The target is replication protein RepA from Candidatus Aenigmatarchaeota archaeon.

Target sequence: MPETLEGFVSPRRLPSIGRRVSEIGKGDVRVRLLGTVIDRKDNVIVIDDGTGKINVTFEEPVNFDANRLVRVFGRAIPMEEGFEIQGEVIQDMKDLDLDLYRKVNELEKANV

Starting antibody Fv, with heavy (HC) and light (LC) chains each numbered sequentially: VH: EVQLVESGGGLVQPGGSLRLSCAASEFTISNYYMSWVRQAPGKGLEWVSVIYRGGSTYYADSVKGRFTISRDNSKNTLYLQMNSLRAEDTGVYYCARIFAGRYLYWGQGTLVTVSS VL: DIQMTQSPSSLSASVGDRVTITCQASQDIDDFLNWYQQKPGKAPKLLIFDANYLKTGVPSRFSASGSGTDFTFTISSLQPEDIATYYCHQNLEMPNTFGQGTRLEIK

Co-folded model of the target and the binder:
């Protein structure tokens, strides 16, 4: 069999790229972030991941307690200074093994 | 339920000015990206302008320098100031709320006619 | 600017027919493409986002596929209420451009 993709399932949406706030840059469109919620108002939260703080907006208001560890998937939007995220998915990461998470992310970057 | 209601359309002579309004309800306009999209009679949709949540504004080349998007957060209202109007600006003007590139909520539109 | 070209510009089909509309981008836009329906006299309505995700509440007869530059929108079994103009819309970069539209009529 040829090694072509002709019989492959239809192209899938490109996965998000794992980023720390300080790493978000020009060319990033879909990102995922892990950080602590430090503020919340209406449909906007602020996430702090130790490298920076970033506003994350959602389609509808979200109900996450402050100080929750969350993972956000969304679109990085360039601003005049820095970025903000239009969050599509938010996950409570209360039981996350942070060391393992960091190792998985480093391996994902190395395999690109 | 989220609603957007445009107003301020009408008949205006070339070179004239008009201000469109879009009243928003059930959400805080300053928390979202808001846009104007127009449609000439019998034609397709054309993006006109966007205001970002943070206040940055962007315009289509066809209107740049003549149109100004703005908002009044105390009235929860989006505006489009249209100056130096031309016949080709004739059409229905929609405001829309955007999220992640998705134009999810639209008003009913307001007709602008630029004619002698 | 990214140009979006739809085909066909118009079509007529019978109730129950499978309808296919295509959209071509002038450059690679990955899956940053949405499909809108505009019924006569109404504002547009989002049907499909990110190339192939059906918005909640949209009937399952609507579907879409594609990535890169070539995209397809399908109605599996045309219904009378599907009379509308359909637009593709790229949202990768500003200006976010619409296709010229495809007007769909029922025979």
């Amino acid at each position: 069999m040829p090694e072509t993709l002709e019989g492959f399932v239809s192209p899938r949406r490109l996965p998000s790229i794992g980023r720390r706030v300080s790493e978000i840059g020009k060319g990033d469109v879909r990102v995922r972030l892990l950080g602590t919620v430090i503020d919340r108002k209406d449909n906007v939260i602020v996430i702090d991941d130790g490298t920076g703080k970033i506003n994350v907006t959602f389609e509808e208001p979200v109900n996450f307690d402050a100080n929750r560890l969350v993972r956000v998937f969304g679109r990085a939007i360039p601003m005049e200074e820095g970025f903000e995220i239009q969050g599509e998915v938010i996950q409570d990461m209360k039981d996350l093994d942070l060391d393992l998470y960091r190792k998985v992310n480093e391996l994902e970057k190395a395999n690109v | 339920e989220v609603q957007l209601v445009e107003s301020g359309g009408g008949l205006v002579q070339p070179g004239g000015s008009l201000r469109l309004s879009c009243a928003a309800s059930e959400f805080t306009i300053s928390n979202y990206y808001m846009s104007w999209v127009r449609q000439a009679p019998g034609k397709g949709l054309e993006w006109v302008s966007v205001i970002y949540r943070g206040g940055s504004t962007y315009y289509a080349d066809s209107v740049k320098g003549r149109f100004t998007i703005s908002r009044d957060n105390s009235k929860n209202t989006l505006y489009l100031q249209m100056n130096s109007l031309r016949a080709e600006d004739t059409g229905v003007y929609y405001c829309a709320r955007i999220f992640a590139g998705r134009y999810l909520y639209w008003g009913q539109g307001t007709l602008v006619t630029v004619s002698s | 600017d990214i140009q979006m070209t739809q085909s066909p510009s118009s079509l007529s089909a019978s109730v129950g027919d499978r309808v296919t509309i295509t959209c071509q981008a002038s450059q690679d836009i990955d899956d940053f493409l949405n499909w809108y329906q505009q019924k006569p006299g109404k504002a547009p309505k989002l049907l499909i986002f990110d190339a192939n995700y059906l918005k909640t509440g949209v009937p399952s007869r609507f579907s879409a596929s594609g990535s890169g530059t070539d995209f397809t929108f399908t109605i599996s079994s045309l219904q009378p209420e599907d009379i509308a103009t359909y637009y593709c819309h790229q949202n990768l970069e500003m200006p976010n451009t619409f296709g010229q539209g495809t007007r769909l009529e029922i025979k």

Every structure and binding outcome here comes from computation rather than experiment.

## Variant 1: HC R97I

Problem: HC R97 forms salt bridges with target E59 and E60 and hydrogen-bonds to the E59 backbone. What does HC R97I do?

Solution: Predicted affinity falls sharply from the starting design, our first reference, and no reliable complex emerges. Isoleucine probably leaves this acidic loop without a charged partner.

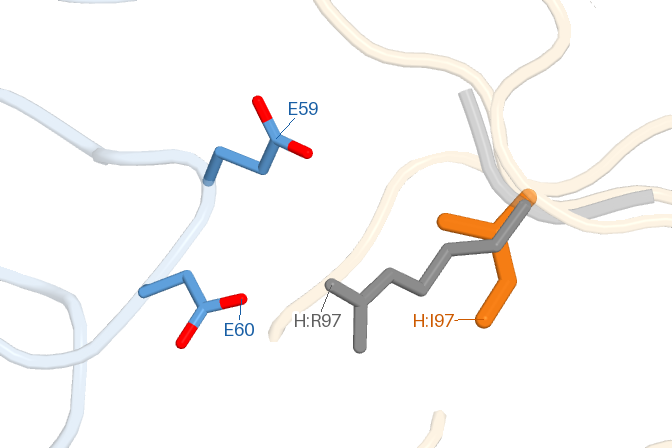
HC R97I beside target E59 and E60, with the old side chain gray, the new one orange and target residues blue. Throughout, dashed lines are the polar contacts of just the one model drawn; the text counts only contacts that most of the models share.

## Variant 2: Three tyrosines

Problem: HC S56 has no stable contact, HC F99 rests against target T57, F58, E59, Q86 and G87, and LC D31 pairs with target R30. How does HC S56Y + HC F99Y + LC D31Y fare?

Solution: It is a far poorer predicted binder and cannot be placed confidently. Crowding at HC 99 or the missing LC charge could be responsible.

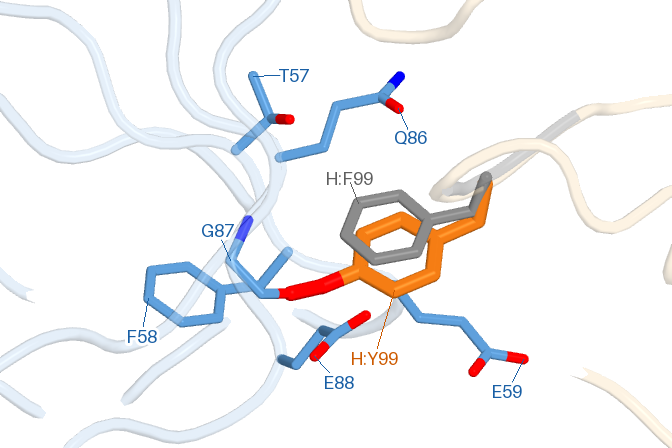
HC F99Y among target T57, F58, E59 and Q86.

## Variant 3: Along CDR-H3

Problem: Alongside HC F99's contacts, HC L104 touches target E59, while HC Y105 grazes E59 and E60. What follows from HC F99L + HC L104M + HC Y105F?

Solution: The combination is predicted to be severely damaging. Its binding geometry is uncertain, and losing the flat ring at HC 99 is only one possible cause.

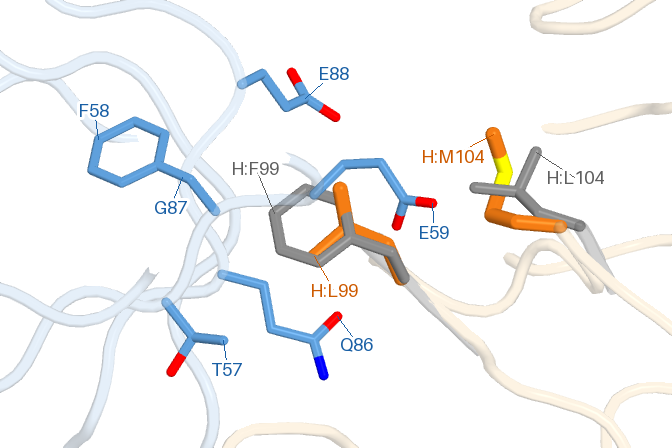
HC F99L + HC L104M near target T57, E59 and Q86.

## Variant 4: Two aromatic swaps

Problem: HC Y32 touches target N43 and hydrogen-bonds to the E59 backbone; LC Y53 has no lasting contact. What about HC Y32F + LC Y53W?

Solution: Predicted affinity falls. LC W53 reaches target P11 and R13, and nearby LC residues gain polar contacts. However, HC F32 lacks the backbone bond, and HC R97 loses its links to the target's E59 backbone and E60. Those losses may outweigh the gains.

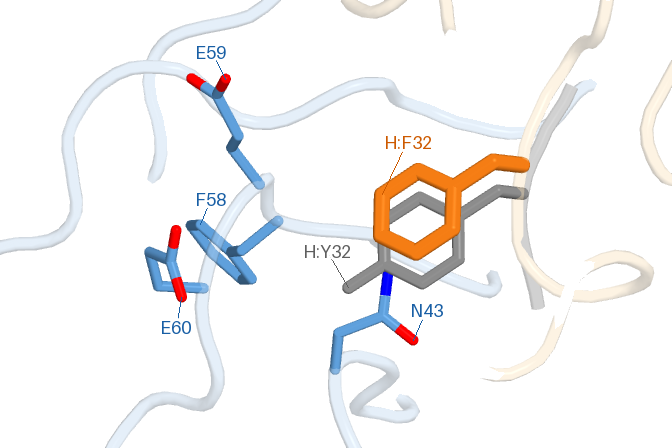
HC Y32F beside target N43, E59 and E60.

## Variant 5: HC 33 and 52

Problem: HC Y33 and HC Y52 both lean on target I77, and the former also touches Q86 and hydrogen-bonds to E84. How does HC Y33W + HC Y52N compare?

Solution: It is less likely to bind, by the model. HC W33 keeps target I77 and E84 but loses Q86, and HC N52 only brushes M79. Thinner aromatic cover around I77 may be the cost.

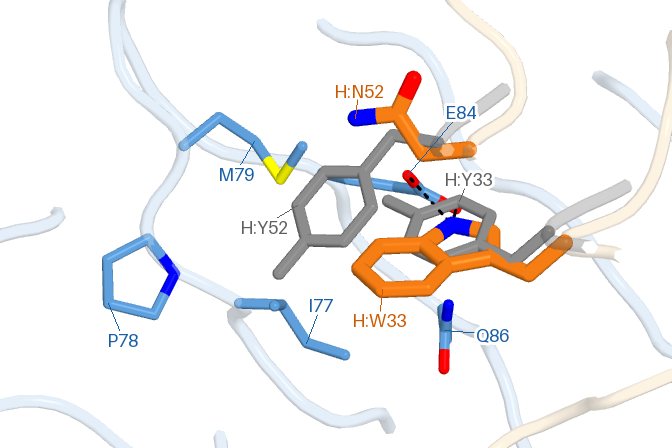
HC Y33W + HC Y52N near target I77, M79 and E84.

## Variant 6: HC F99H

Problem: HC F99 lies between target T57–E59 and Q86–G87. What happens with HC F99H?

Solution: Predicted affinity rises, making this the reference. Histidine retains most of the packing and hydrogen-bonds to the target's G87 backbone. The site seems to suit a compact ring that can also satisfy a polar group.

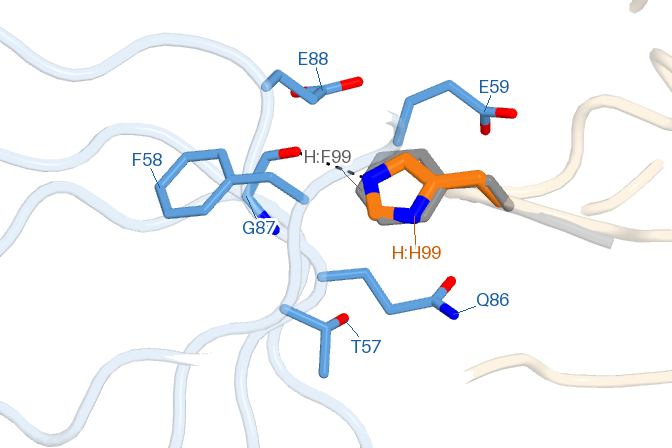
HC F99H among target F58, E59, Q86 and G87.

## Variant 7: HC I98V

Problem: HC I98 only skims target Q86. Does HC I98V matter?

Solution: It is predicted to be tolerated, with essentially no change, so the reference stays. Valine also skims Q86, suggesting that the removed carbon contributes little.

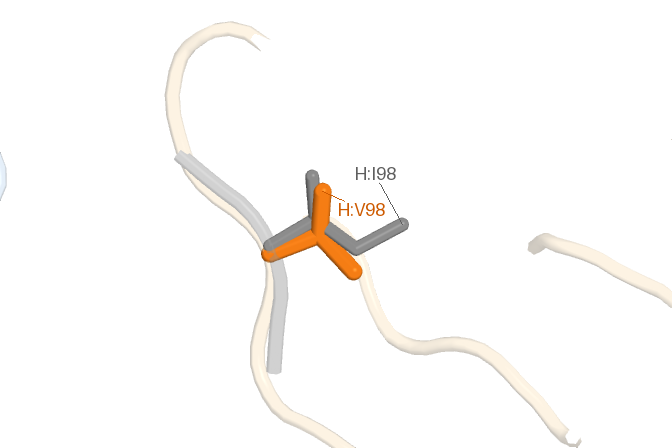
HC I98V, with no target residue close enough to draw.

## Variant 8: HC 31, 33 and 102

Problem: HC N31 hydrogen-bonds to target D42 and N43, and HC Y33 to E84, while HC R102 pairs with target E88. What does HC N31T + HC Y33R + HC R102W do?

Solution: The predicted effect is strongly negative, leaving no trustworthy structure. Tryptophan cannot replace the salt bridge, though any of the substitutions could contribute.

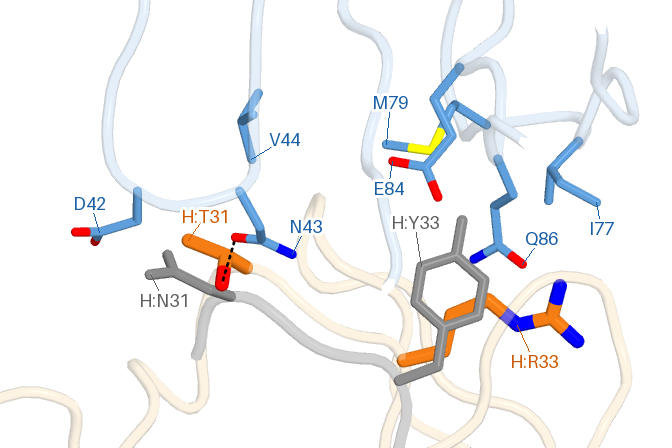
HC Y33R + HC N31T near target D42, N43, I77 and E84.

## Variant 9: Two acidic side chains

Problem: HC G54 grazes target M79. HC A100 touches target R75 and E88, and its backbone bonds to R75 and Q86. How does HC G54D + HC A100E fare?

Solution: This is a better predicted binder and becomes the reference. HC D54 rests against target M79, HC E100 lies along R75, Q86 and E88, and the LC L92 backbone bonds to R75. These contacts may offset repulsion from target E88, but neither substitution is tested alone.

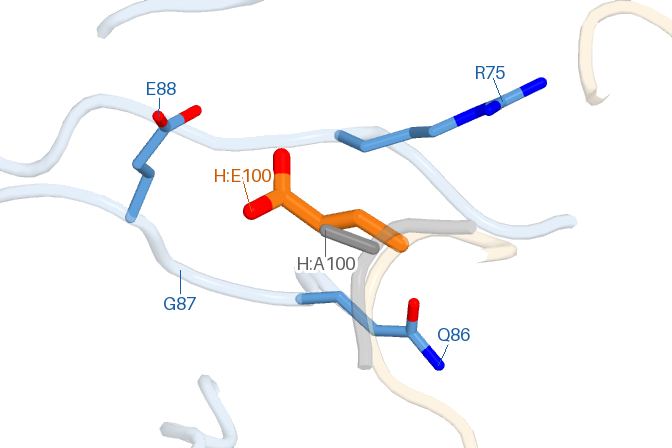
HC A100E beside target R75, Q86 and E88.

## Variant 10: HC 32, HC 101 and LC 53

Problem: HC Y32 holds target N43 and E59, HC G101 brushes Q86, and LC Y53 now touches target R12. What comes of HC Y32N + HC G101I + LC Y53N?

Solution: Predicted affinity falls steeply. The new residues contact target N43, R75 and R12, respectively, but HC 32 lets go of E59 and HC R97 loses both salt bridges. As in variant 4, the tyrosine may help organize the grip on the acidic loop.

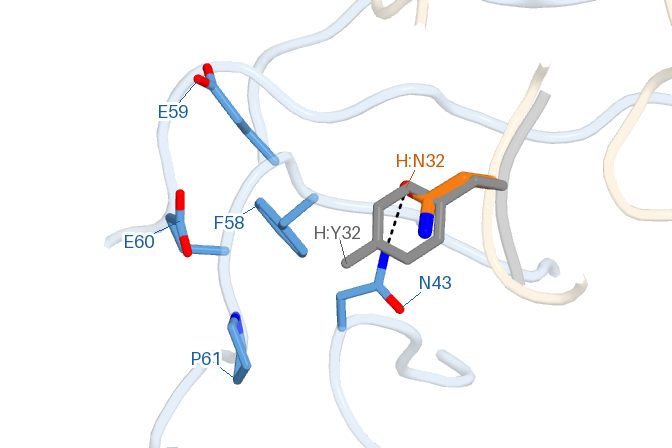
HC Y32N beside target N43, E59 and E60.

## Variant 11: HC 53, HC 105 and LC 49

Problem: HC R53 lies across target V44 and T57 and pairs with E84. HC Y105 now hydrogen-bonds to target E60, and framework residue LC F49 grazes E88. What about HC R53L + HC Y105N + LC F49K?

Solution: By the model, it is far less likely to bind, and no dependable arrangement appears. Removing partners for target E84 and E60 is a plausible cause.

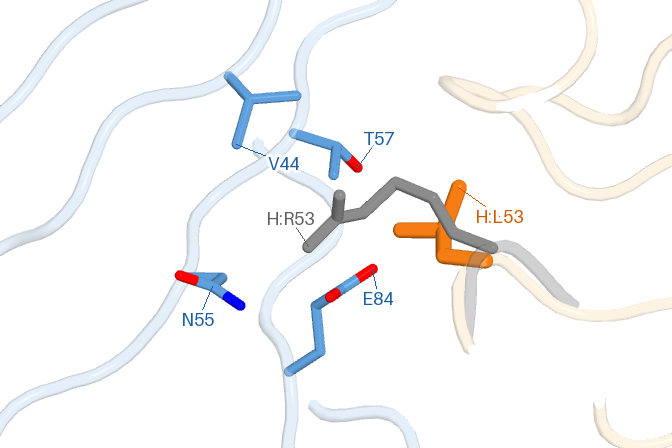
HC R53L, overlaid on the reference pose, near target V44, T57 and E84.

## Variant 12: HC 52, 54 and 104

Problem: HC Y52 touches target I77 and M79, HC D54 touches M79, and HC L104 touches E59. How does HC Y52F + HC D54G + HC L104K compare?

Solution: It is a poorer predicted binder. HC K104 forms a salt bridge with target E59 while HC R97 loses its own. Both CDR-H2 positions also release target M79, which may explain the decline.

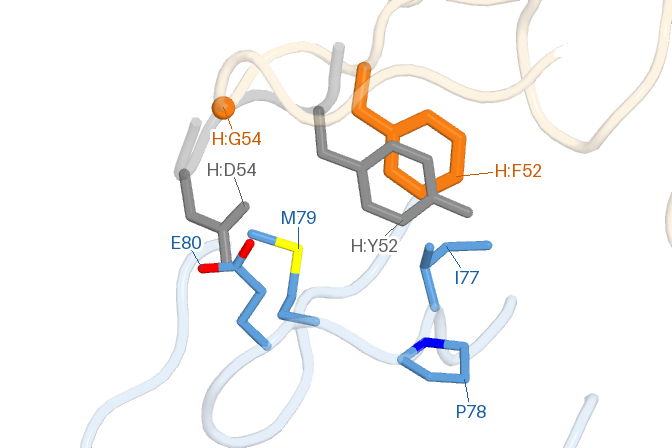
HC Y52F + HC D54G near target I77, M79 and E80.

## Variant 13: HC N31K

Problem: HC N31 hydrogen-bonds to target D42 and, through its backbone, N43. What does HC N31K do?

Solution: The predicted effect is negative. Lysine makes a salt bridge with target D42 but also approaches target K41, whose positive charge may repel it.

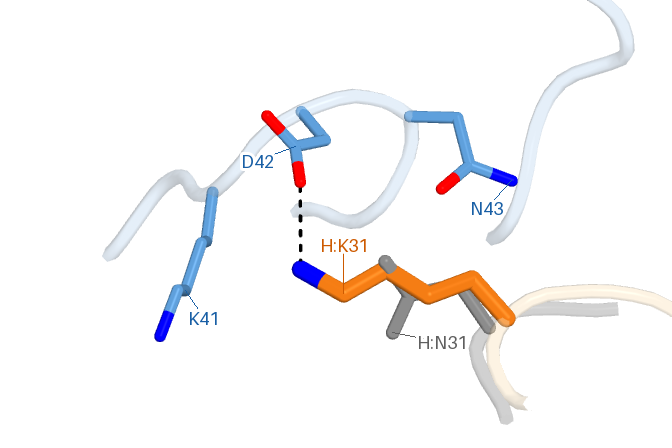
HC N31K beside target K41, D42 and N43.

## Variant 14: HC 31, HC 97 and LC 50

Problem: HC N31 engages target D42 and N43, HC R97 holds E59 and E60, and LC D50 pairs with target R30 near E88. What follows from HC N31R + HC R97N + LC D50E?

Solution: This is predicted to be highly damaging, with no convincing complex. It echoes variants 1 and 13, so both HC substitutions are suspects; the LC substitution's share is unknown.

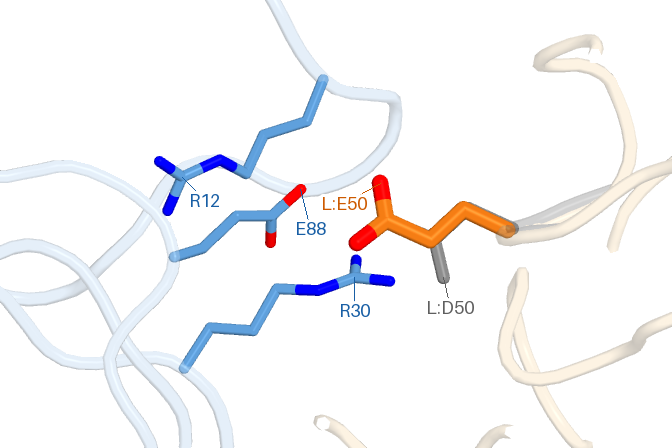
LC D50E, overlaid on the reference pose, near target R12, R30 and E88.

## Variant 15: HC 33, 101 and 104

Problem: HC Y33 touches target I77 and Q86 and hydrogen-bonds to E84, HC G101 skims Q86, and HC L104 meets E59. How does HC Y33F + HC G101F + HC L104M fare?

Solution: The set is predicted to be advantageous and becomes the reference. HC F33 gives up the hydrogen bond but covers target I77, M79, E84 and Q86. HC F101 reaches target R75 and I77, and HC M104 stays against E59. Broader nonpolar packing probably helps, although individual credit cannot be assigned.

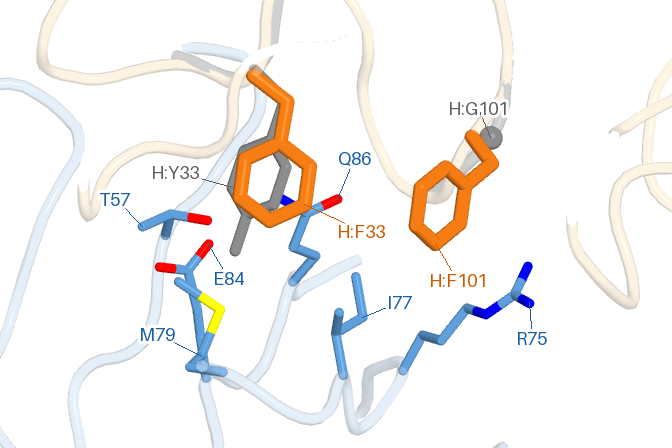
HC Y33F + HC G101F near target R75, I77, M79 and Q86.

## Variant 16: HC M104K

Problem: HC M104 sits against target E59. What happens with HC M104K?

Solution: Predicted affinity is about unchanged, and the reference keeps methionine. Lysine hardly reaches E59, and HC R97 loses its salt bridge there. The contacts do not explain why this costs so little.

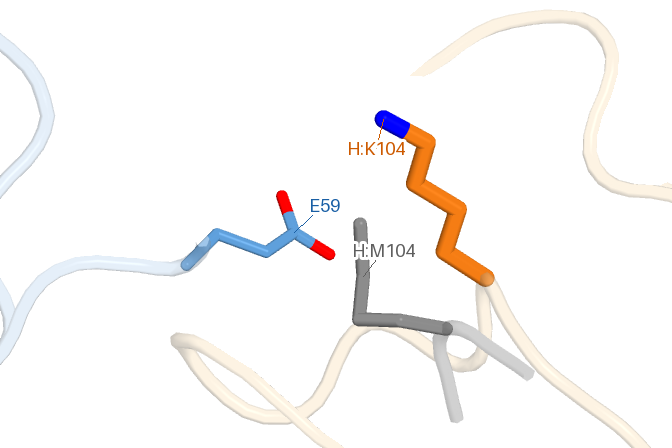
HC M104K beside target E59.

## What RepA wants from a binder

Variant 15 is the best design and a far better predicted binder than the start. It carries HC Y33F + HC G54D + HC F99H + HC A100E + HC G101F + HC L104M.

Final sequence: VH: EVQLVESGGGLVQPGGSLRLSCAASEFTISNYFMSWVRQAPGKGLEWVSVIYRDGSTYYADSVKGRFTISRDNSKNTLYLQMNSLRAEDTGVYYCARIHEFRYMYWGQGTLVTVSS VL: DIQMTQSPSSLSASVGDRVTITCQASQDIDDFLNWYQQKPGKAPKLLIFDANYLKTGVPSRFSASGSGTDFTFTISSLQPEDIATYYCHQNLEMPNTFGQGTRLEIK

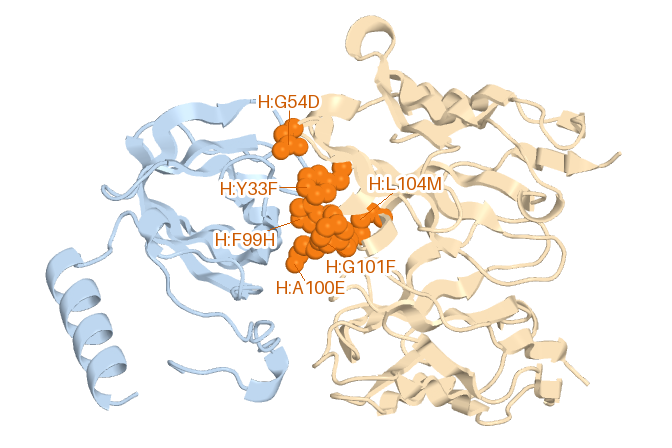
The final complex, with the target pale blue, the binder pale orange and substituted side chains as orange spheres.

The predictions favor arginine at HC 97 and tyrosine at HC 32 against the target's E59–E60 loop, neutral asparagine at HC 31, and histidine at HC 99 to bond with the target's G87 backbone. In combination, they also favor aromatic rings at HC 33, 52 and 101 around target I77, and the added packing of HC D54 and HC E100.

The modelled interface retains salt bridges from HC R53 to target E84, HC R102 to target E88, and LC D31 and LC D50 to target R30, although none is tested alone. HC 98 and 104 show some latitude.

The predictions argue against removing HC R97 or placing a positive charge at HC 31. Less certainly, they disfavor replacing HC Y32, removing those other charges, or putting leucine or tyrosine at HC 99.